Nanobody recognition of a Methanolobus peptidyl-tRNA hydrolase

The target was peptidyl-tRNA hydrolase from Methanolobus, an enzyme that releases peptides from tRNA.

Target sequence: MKDMWEYKQVIVIPEDVEMSPGKLGVQVAHASITPILKNLNRFDEIKEWFDDGKQQKKVVLKIKNRSKLLNFRDKATDEGYICEVIRDAGRTEVEPGTITALGFFPMKSEDIDKLTKKLSLFS

Starting nanobody, 117 residues: QVQLQESGGGLVEAGGSLRLSCLGSGLTSSRIADGWFRQAPGKEREFVASIVESLDLINYADSVKGRFTISRDNAKNTVYLQMSSLKPEDTAVYYCAGLYLDRGFVWGQGTQVTVSS

Predicted structure:
Amino acid sequence: MKDMWEYKQVIVIPEDVEMSPGKLGVQVAHASITPILKNLNRFDEIKEWFDDGKQQKKVVLKIKNRSKLLNFRDKATDEGYICEVIRDAGRTEVEPGTITALGFFPMKSEDIDKLTKKLSLFS
Amino acid sequence: QVQLQESGGGLVEAGGSLRLSCLGSGLTSSRIADGWFRQAPGKEREFVASIVESLDLINYADSVKGRFTISRDNAKNTVYLQMSSLKPEDTAVYYCAGLYLDRGFVWGQGTQVTVSS
């Protein structure tokens, strides 16, 4: 059941970067934690999403390519959303510094849905 | 069990300095950040400072920037808050906190800081 007041974290993956399931899992993990660690001053919102008894809800969405992902990041930051671009360290599957994900700081579903409602779930 | 214990609080005159310490005990590899928070009488707990060593990130509340310094000594498992140019408005119970992947925030018991005019 979707609750518009429930806190969730959105992560966006570009489809033009081919990643094994293990690599994708690691990149999603980076995208999840990095916005948190960079914004600990917002501890009240983190608690609403992360503290004991909370579900740490995450939603992974997709976007056509890295160029569109960067444009989406620019739009999001211009509108006051907190997010972080994740770059791979240069393992065997992709070039060093390849953009692999965009991770948003967790917030109320109604607030992030305004930005992300045209994006599809990653499958 | 992870436990955090603050020390170094006390009574100090305005303009003075104090150094708070937060000693951690208990073994865990899931600790990802350290912070200091404070709560004045009748107010909600507020953020003061944080340190994330893995990212070389230190953040301060605007009200303490330039006056307070957070640091960590990994060998002693201790987080410090050096407070200088103290104001009566800094009077509060100061709490250290650790952020842990498996449980969120773990808090110390608090140490009282009182700044007299």

The site was largely helical. It combined the target's hydrophobic Ile33, Ile36, Leu37, Leu40, Phe43, Ile46 and Phe50 with its polar or charged Lys38, Asn41, Asp44, Lys47 and Asp51. All three nanobody loops (CDR1, CDR2 and CDR3) met this surface, while framework residue Phe37 rested on target Phe43, and framework Phe47 on target Leu40 and Asn41. Numbering runs sequentially along each chain and follows no antibody scheme.

The structures and binding outcomes described here were all computed, not measured. Each variant was made by mutating the current lead, initially the starting nanobody, and was compared with it.

1. The first variant had arginine in place of Ser50, a CDR2 residue that lay against target Leu40. The mutation was predicted to impair binding severely, and no reliable binding pose emerged. A long, charged side chain was probably hard to fit where a small one had met a hydrophobic surface.

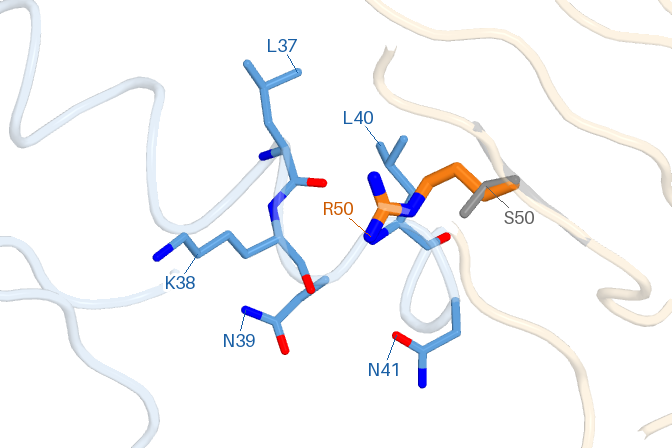
Arginine in place of Ser50, overlaid on the earlier design's pose near target Leu37, Leu40 and Asn41, with the old side chain gray, the new one orange and target residues blue. Each close-up shows one of several predicted models, with close polar atoms joined by dashes; some don't hold up in repeat predictions, and the text doesn't count them.

2. Two CDR3 mutations came together: leucine in place of Tyr100 and threonine in place of Gly104. Both original residues grazed target Phe50, and the glycine also grazed target Asp51. The predicted effect was strongly negative, and the complex could not be modelled with confidence. Losing the ring or the glycine's backbone freedom may have disturbed the loop, but the two effects could not be separated.

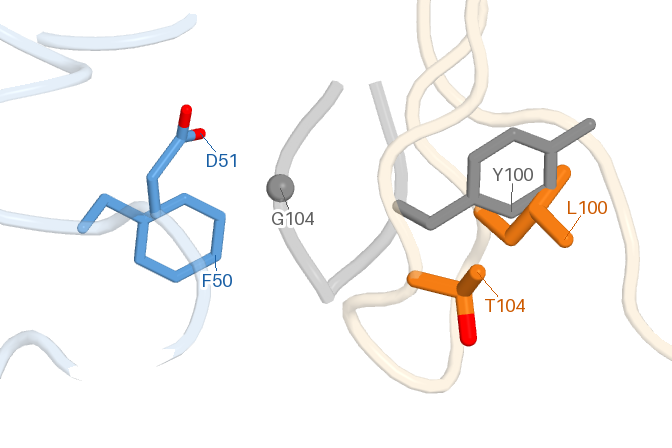
Leucine in place of Tyr100 and threonine in place of Gly104, overlaid on the earlier design's pose beside target Phe50 and Asp51.

3. This variant carried threonine in place of Arg103 and aspartate in place of Gly104. These CDR3 neighbors lightly touched target Asp51, with the glycine also near target Phe50. The modelled interaction became much weaker, leaving no dependable pose. The pair removed a positive charge and added a negative one beside an acidic target residue, so repulsion was plausible, as was strain from replacing the glycine.

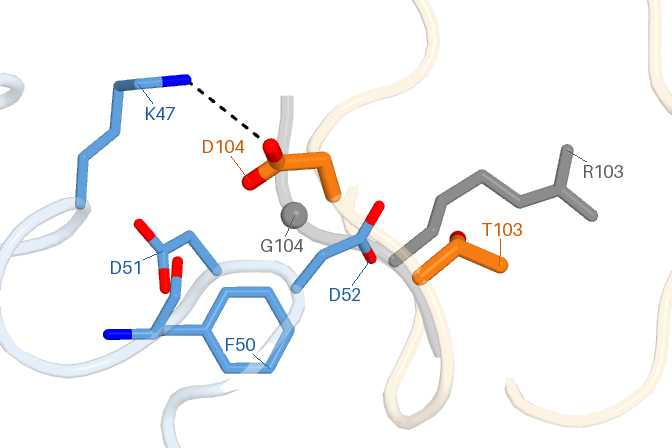
Threonine in place of Arg103 and aspartate in place of Gly104, with target Lys47, Phe50, Asp51 and Asp52.

4. Isoleucine was put in place of both Ser50, which contacted target Leu40, and Gly104, which skirted target Phe50 and Asp51. The combination was expected to hurt greatly, and its placement on the target was uncertain. Branched side chains may have crowded one or both positions, despite their hydrophobic neighbors. Every replacement of Gly104 had fared badly, though always alongside another mutation.

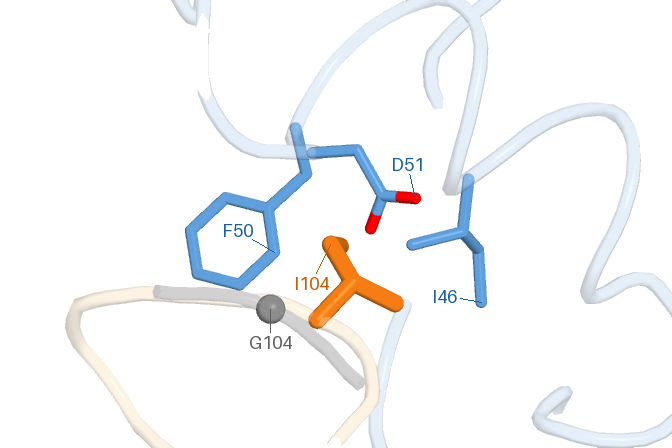
Isoleucine in place of Gly104, overlaid on the earlier design's pose near target Ile46, Phe50 and Asp51.

5. In CDR3, phenylalanine was introduced in place of both Leu99 and Tyr100. The leucine had packed against target Phe50, which the tyrosine only brushed. Binding was predicted to improve substantially, and this variant became the current lead. Phe99 reached target Ile36 and Ile46 as well as Phe50, while Phe100 remained peripheral. The larger ring at 99 probably filled the hydrophobic patch more completely, although neither mutation was tested alone.

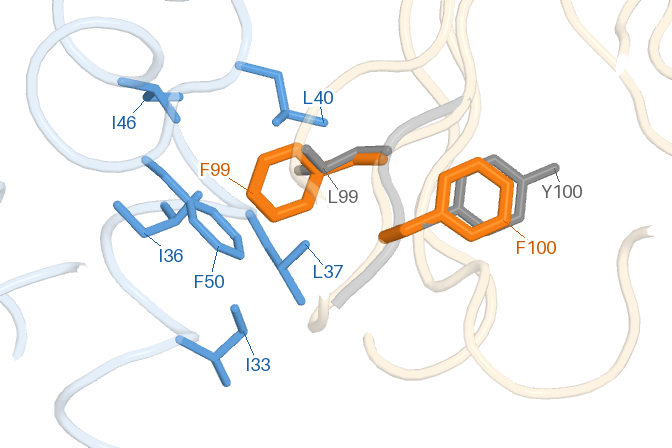
Phenylalanine in place of Leu99 and Tyr100, with target Ile36, Ile46, Phe50 and neighboring residues.

6. The next variant had leucine in place of Ile32, the CDR1 residue resting on target Ile33 and Leu37. The modelled interaction grew stronger, and the mutation was carried forward. Leu32 kept the same partners, while the nanobody's Leu55 gained contact with target Lys38. Moving the side chain's branch point may have let CDR1 and CDR2 settle more closely on the helix.

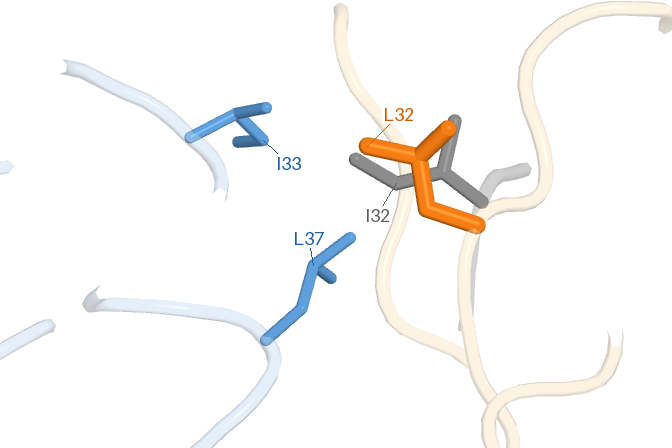
Leucine in place of Ile32, beside target Ile33 and Leu37.

7. Valine in place of Leu101 was combined with leucine in place of Phe105, both in CDR3. In the current lead, Leu101 grazed target Ile33 and Phe50, whereas Phe105 lay against target Leu40, Phe43, Ile46 and Lys47. The pair was predicted to destabilize the complex markedly, and no credible pose was found. Loss of the well-packed ring seemed the likelier cause, though the valine could have contributed.

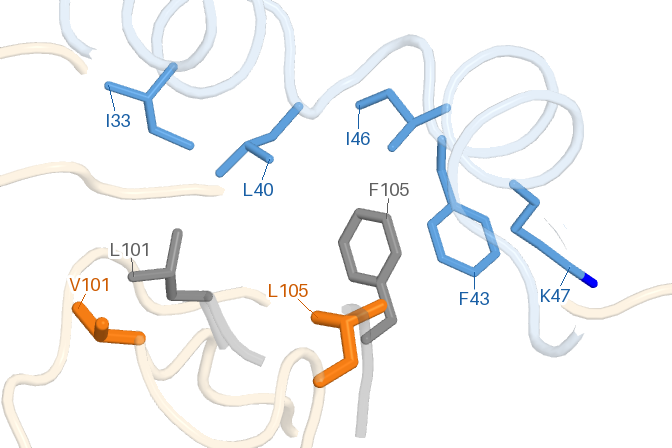
Valine in place of Leu101 and leucine in place of Phe105, with target Ile33, Leu40, Phe43, Ile46 and Lys47.

8. A single mutation put arginine in place of Phe105, whose ring contacted target Leu40, Phe43, Ile46 and Lys47. The predicted effect was large and negative, with no well-defined complex. Arginine probably made a poor substitute for a ring among hydrophobic side chains, and its charge may have been repelled by the target's lysine.

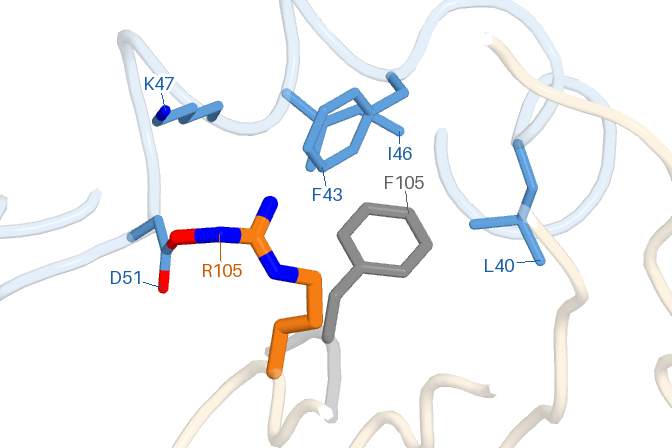
Arginine in place of Phe105, with target Leu40, Phe43, Ile46, Lys47 and Asp51.

9. In CDR2, leucine was tried in place of Val52, which sat against target Leu37. This was expected to hurt binding badly, and the nanobody could not be placed reliably. Both residues are hydrophobic, so the likely difficulty was shape: the space may have admitted a compact valine but nothing longer.

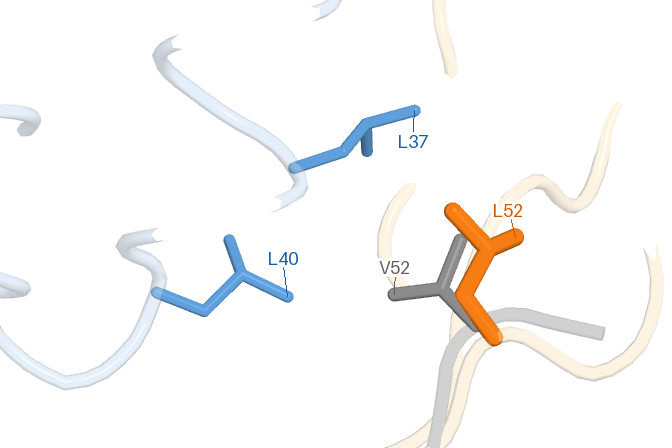
Leucine in place of Val52, near target Leu37 and Leu40.

10. Lysine was placed at two positions, in place of Arg31 in CDR1 and Arg103 in CDR3. The first arginine had no persistent target contact, and the second now only brushed target Phe50. The pair was predicted to stabilize the complex and gave the new current lead. Lys31 still had no steady partner, while Lys103 lightly touched target Asp51 as well as Phe50. A better-placed positive charge may have helped, but such faint contacts did not establish which mutation mattered.

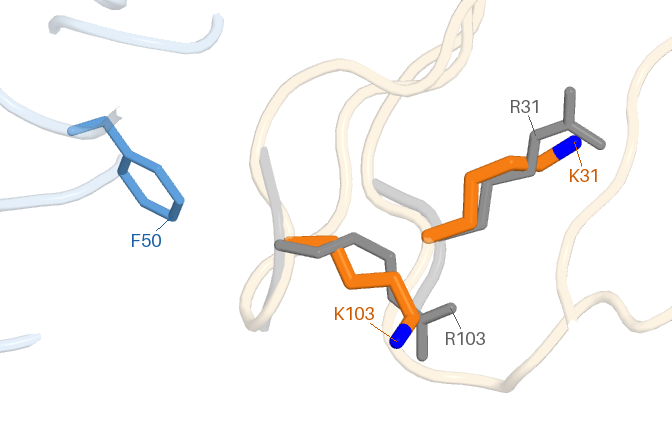
Lysine in place of Arg31 and Arg103, with target Phe50.

11. The following variant had glycine in place of Lys103, at the margin of target Phe50 and Asp51. Binding was predicted to be greatly impaired. Gly103 still grazed Phe50 but no longer met Asp51, and the nanobody's Phe99 gained contact with target Leu37. These small shifts hardly explained so large an effect. Loss of charge attraction, or a looser loop with consecutive glycines, may have been responsible.

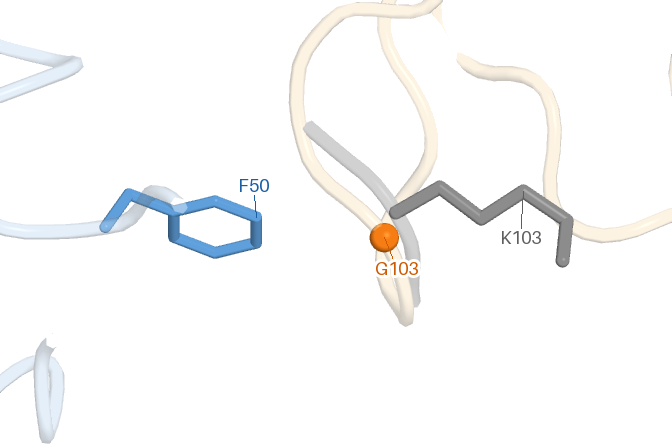
Glycine in place of Lys103, beside target Phe50.

12. Arginine in place of Ser50 was tested on the current lead, where the serine still lay against target Leu40. The modelled interaction weakened sharply, without a trustworthy pose. The mutations acquired in CDR1 and CDR3 had apparently made no room for a bulky, charged residue here.

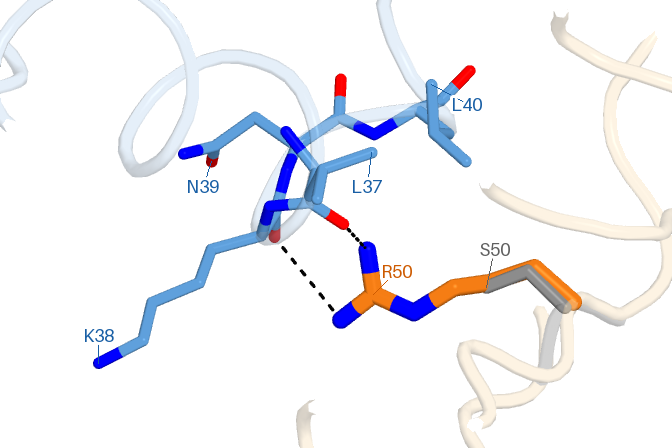
Arginine in place of Ser50, with target Leu37, Lys38, Asn39 and Leu40.

13. This variant had phenylalanine in place of Leu57, a CDR2 residue contacting target Lys38. Predicted binding was essentially unchanged, and the current lead was retained. Phe57 met the same lysine and found no additional partner. Either hydrophobic side chain could presumably lie along the lysine's hydrocarbon stem.

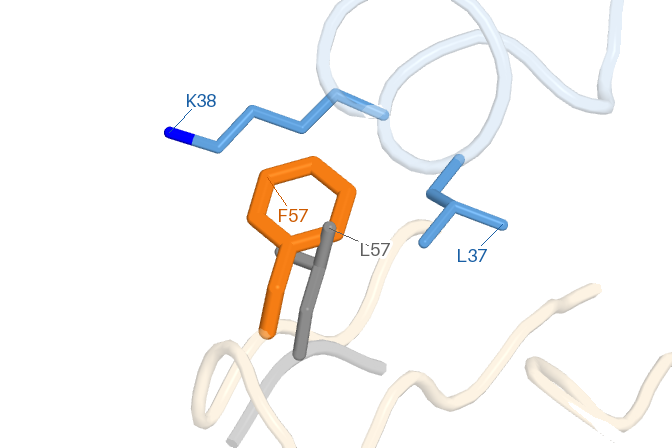
Phenylalanine in place of Leu57, near target Leu37 and Lys38.

14. Tyrosine in place of Val52 accompanied phenylalanine in place of Lys103. The valine had rested on target Leu37, and the lysine had lightly touched target Phe50 and Asp51. The predicted effect was strongly negative, and no convincing pose resulted. Either mutation might have sufficed, since enlarging residue 52 and removing the charged side chain at 103 had each been unfavorable alone.

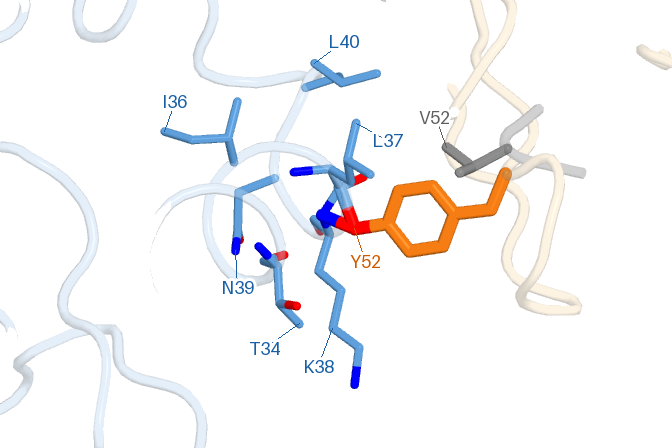
Tyrosine in place of Val52, with target Ile36, Leu37, Lys38 and Leu40.

15. In CDR3, phenylalanine was put in place of Asp102, which made only glancing contact with target Phe50. The mutation was expected to hurt and was not kept. Phe102 touched that residue just as lightly, so the contacts did not explain the decline. The ring may have remained exposed to solvent, where aspartate was better suited.

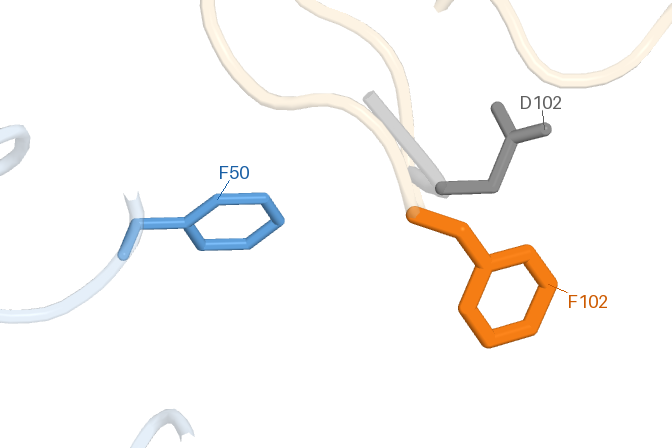
Phenylalanine in place of Asp102, beside target Phe50.

16. The next variant carried methionine in place of Phe99 and isoleucine in place of Phe100. In the current lead, Phe99 packed against target Ile36, Leu40, Ile46 and Phe50, while Phe100 only grazed Phe50. The complex was predicted to be greatly destabilized. Met99 retained Ile36 and Phe50 but lost Leu40 and Ile46, Ile100 stayed peripheral, and the nanobody's Leu32 lost target Leu37. A flexible chain probably covered the patch less well than a broad ring, though the mutation at 100 may have shared responsibility.

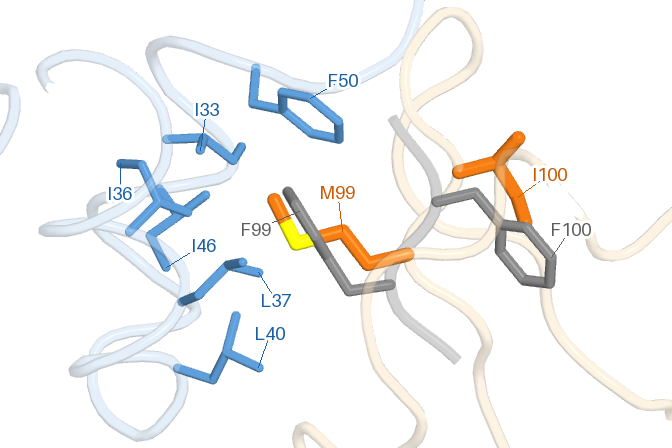
Methionine in place of Phe99 and isoleucine in place of Phe100, with target Ile36, Leu40, Ile46, Phe50 and neighboring residues.

17. Two CDR2 mutations were combined: methionine in place of Ser50, which touched target Leu40, and glutamine in place of Leu57, which touched target Lys38. The modelled interaction became far weaker. Met50 still met Leu40, but Gln57 had no steady contact. The nanobody's Phe47 lost target Leu40 and its Phe105 lost target Lys47, although Phe99 gained target Leu37. Extra bulk at 50 may have displaced neighboring contacts, while the polar glutamine may have given up useful packing.

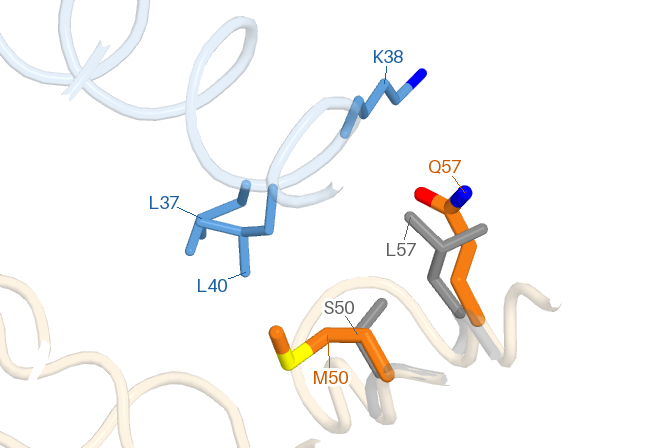
Methionine in place of Ser50 and glutamine in place of Leu57, with target Leu37, Lys38 and Leu40.

18. Lysine in place of Leu55 in CDR2 was paired with tryptophan in place of Phe105 in CDR3. The leucine had contacted target Leu37 and Lys38, and the phenylalanine target Leu40, Phe43, Ile46 and Lys47. The pair was predicted to impair binding considerably. Lys55 made no lasting contact, Trp105 kept only Leu40 and Phe43, and the nanobody's Phe99 lost target Phe50. Repulsion from target Lys38 and an oversized ring that shifted CDR3 were both plausible causes.

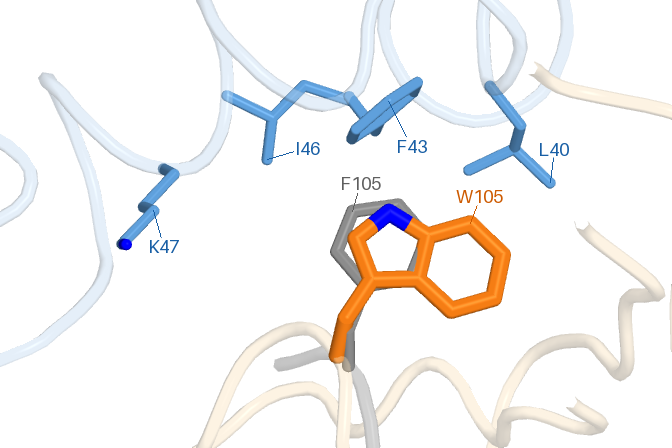
Tryptophan in place of Phe105, with target Leu40, Phe43, Ile46 and Lys47.

The best design overall was variant 10. It had lysine in place of Arg31 and Arg103, leucine in place of Ile32, and phenylalanine in place of Leu99 and Tyr100. Its predicted binding was much better than that of the starting nanobody, although the interface was modelled with only moderate confidence.

Final sequence: QVQLQESGGGLVEAGGSLRLSCLGSGLTSSKLADGWFRQAPGKEREFVASIVESLDLINYADSVKGRFTISRDNAKNTVYLQMSSLKPEDTAVYYCAGFFLDKGFVWGQGTQVTVSS

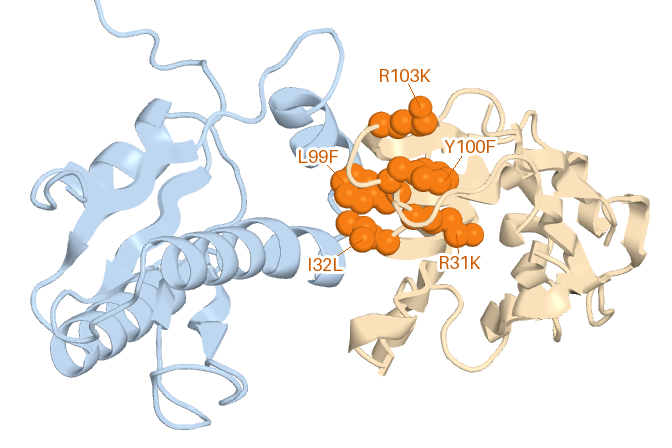
The final complex, with the target pale blue, the nanobody pale orange and side chains that differ from the start shown as orange spheres.

For this target, the predictions favored closely fitted hydrophobic side chains. Phenylalanines at nanobody positions 99 and 105 together covered target Ile36, Leu40, Phe43, Ile46, Lys47 and Phe50. Leucine was preferred at 32, against target Ile33 and Leu37. In CDR2, the favored arrangement was a small serine at 50 against target Leu40, a compact valine at 52 against target Leu37, leucine at 55 across target Leu37 and Lys38, and leucine or phenylalanine at 57. At the CDR3 margin, the predictions favored aspartate at 102, a positive residue at 103 near target Asp51 and, on evidence from paired mutations only, phenylalanine at 100 and glycine at 104.

The framework completed the interface, with Phe37, Arg45 and Trp107 on target Phe43, and Phe47 on target Leu40 and Asn41. Framework Glu44 lay near the like charge of target Asp44, a possible liability, but none of these framework positions was varied. The predictions argued against enlarging nanobody residues 50 or 52, replacing Phe105 or removing the charge at 103, and more tentatively against giving up the ring at 99 or putting polar residues at 55 and 57.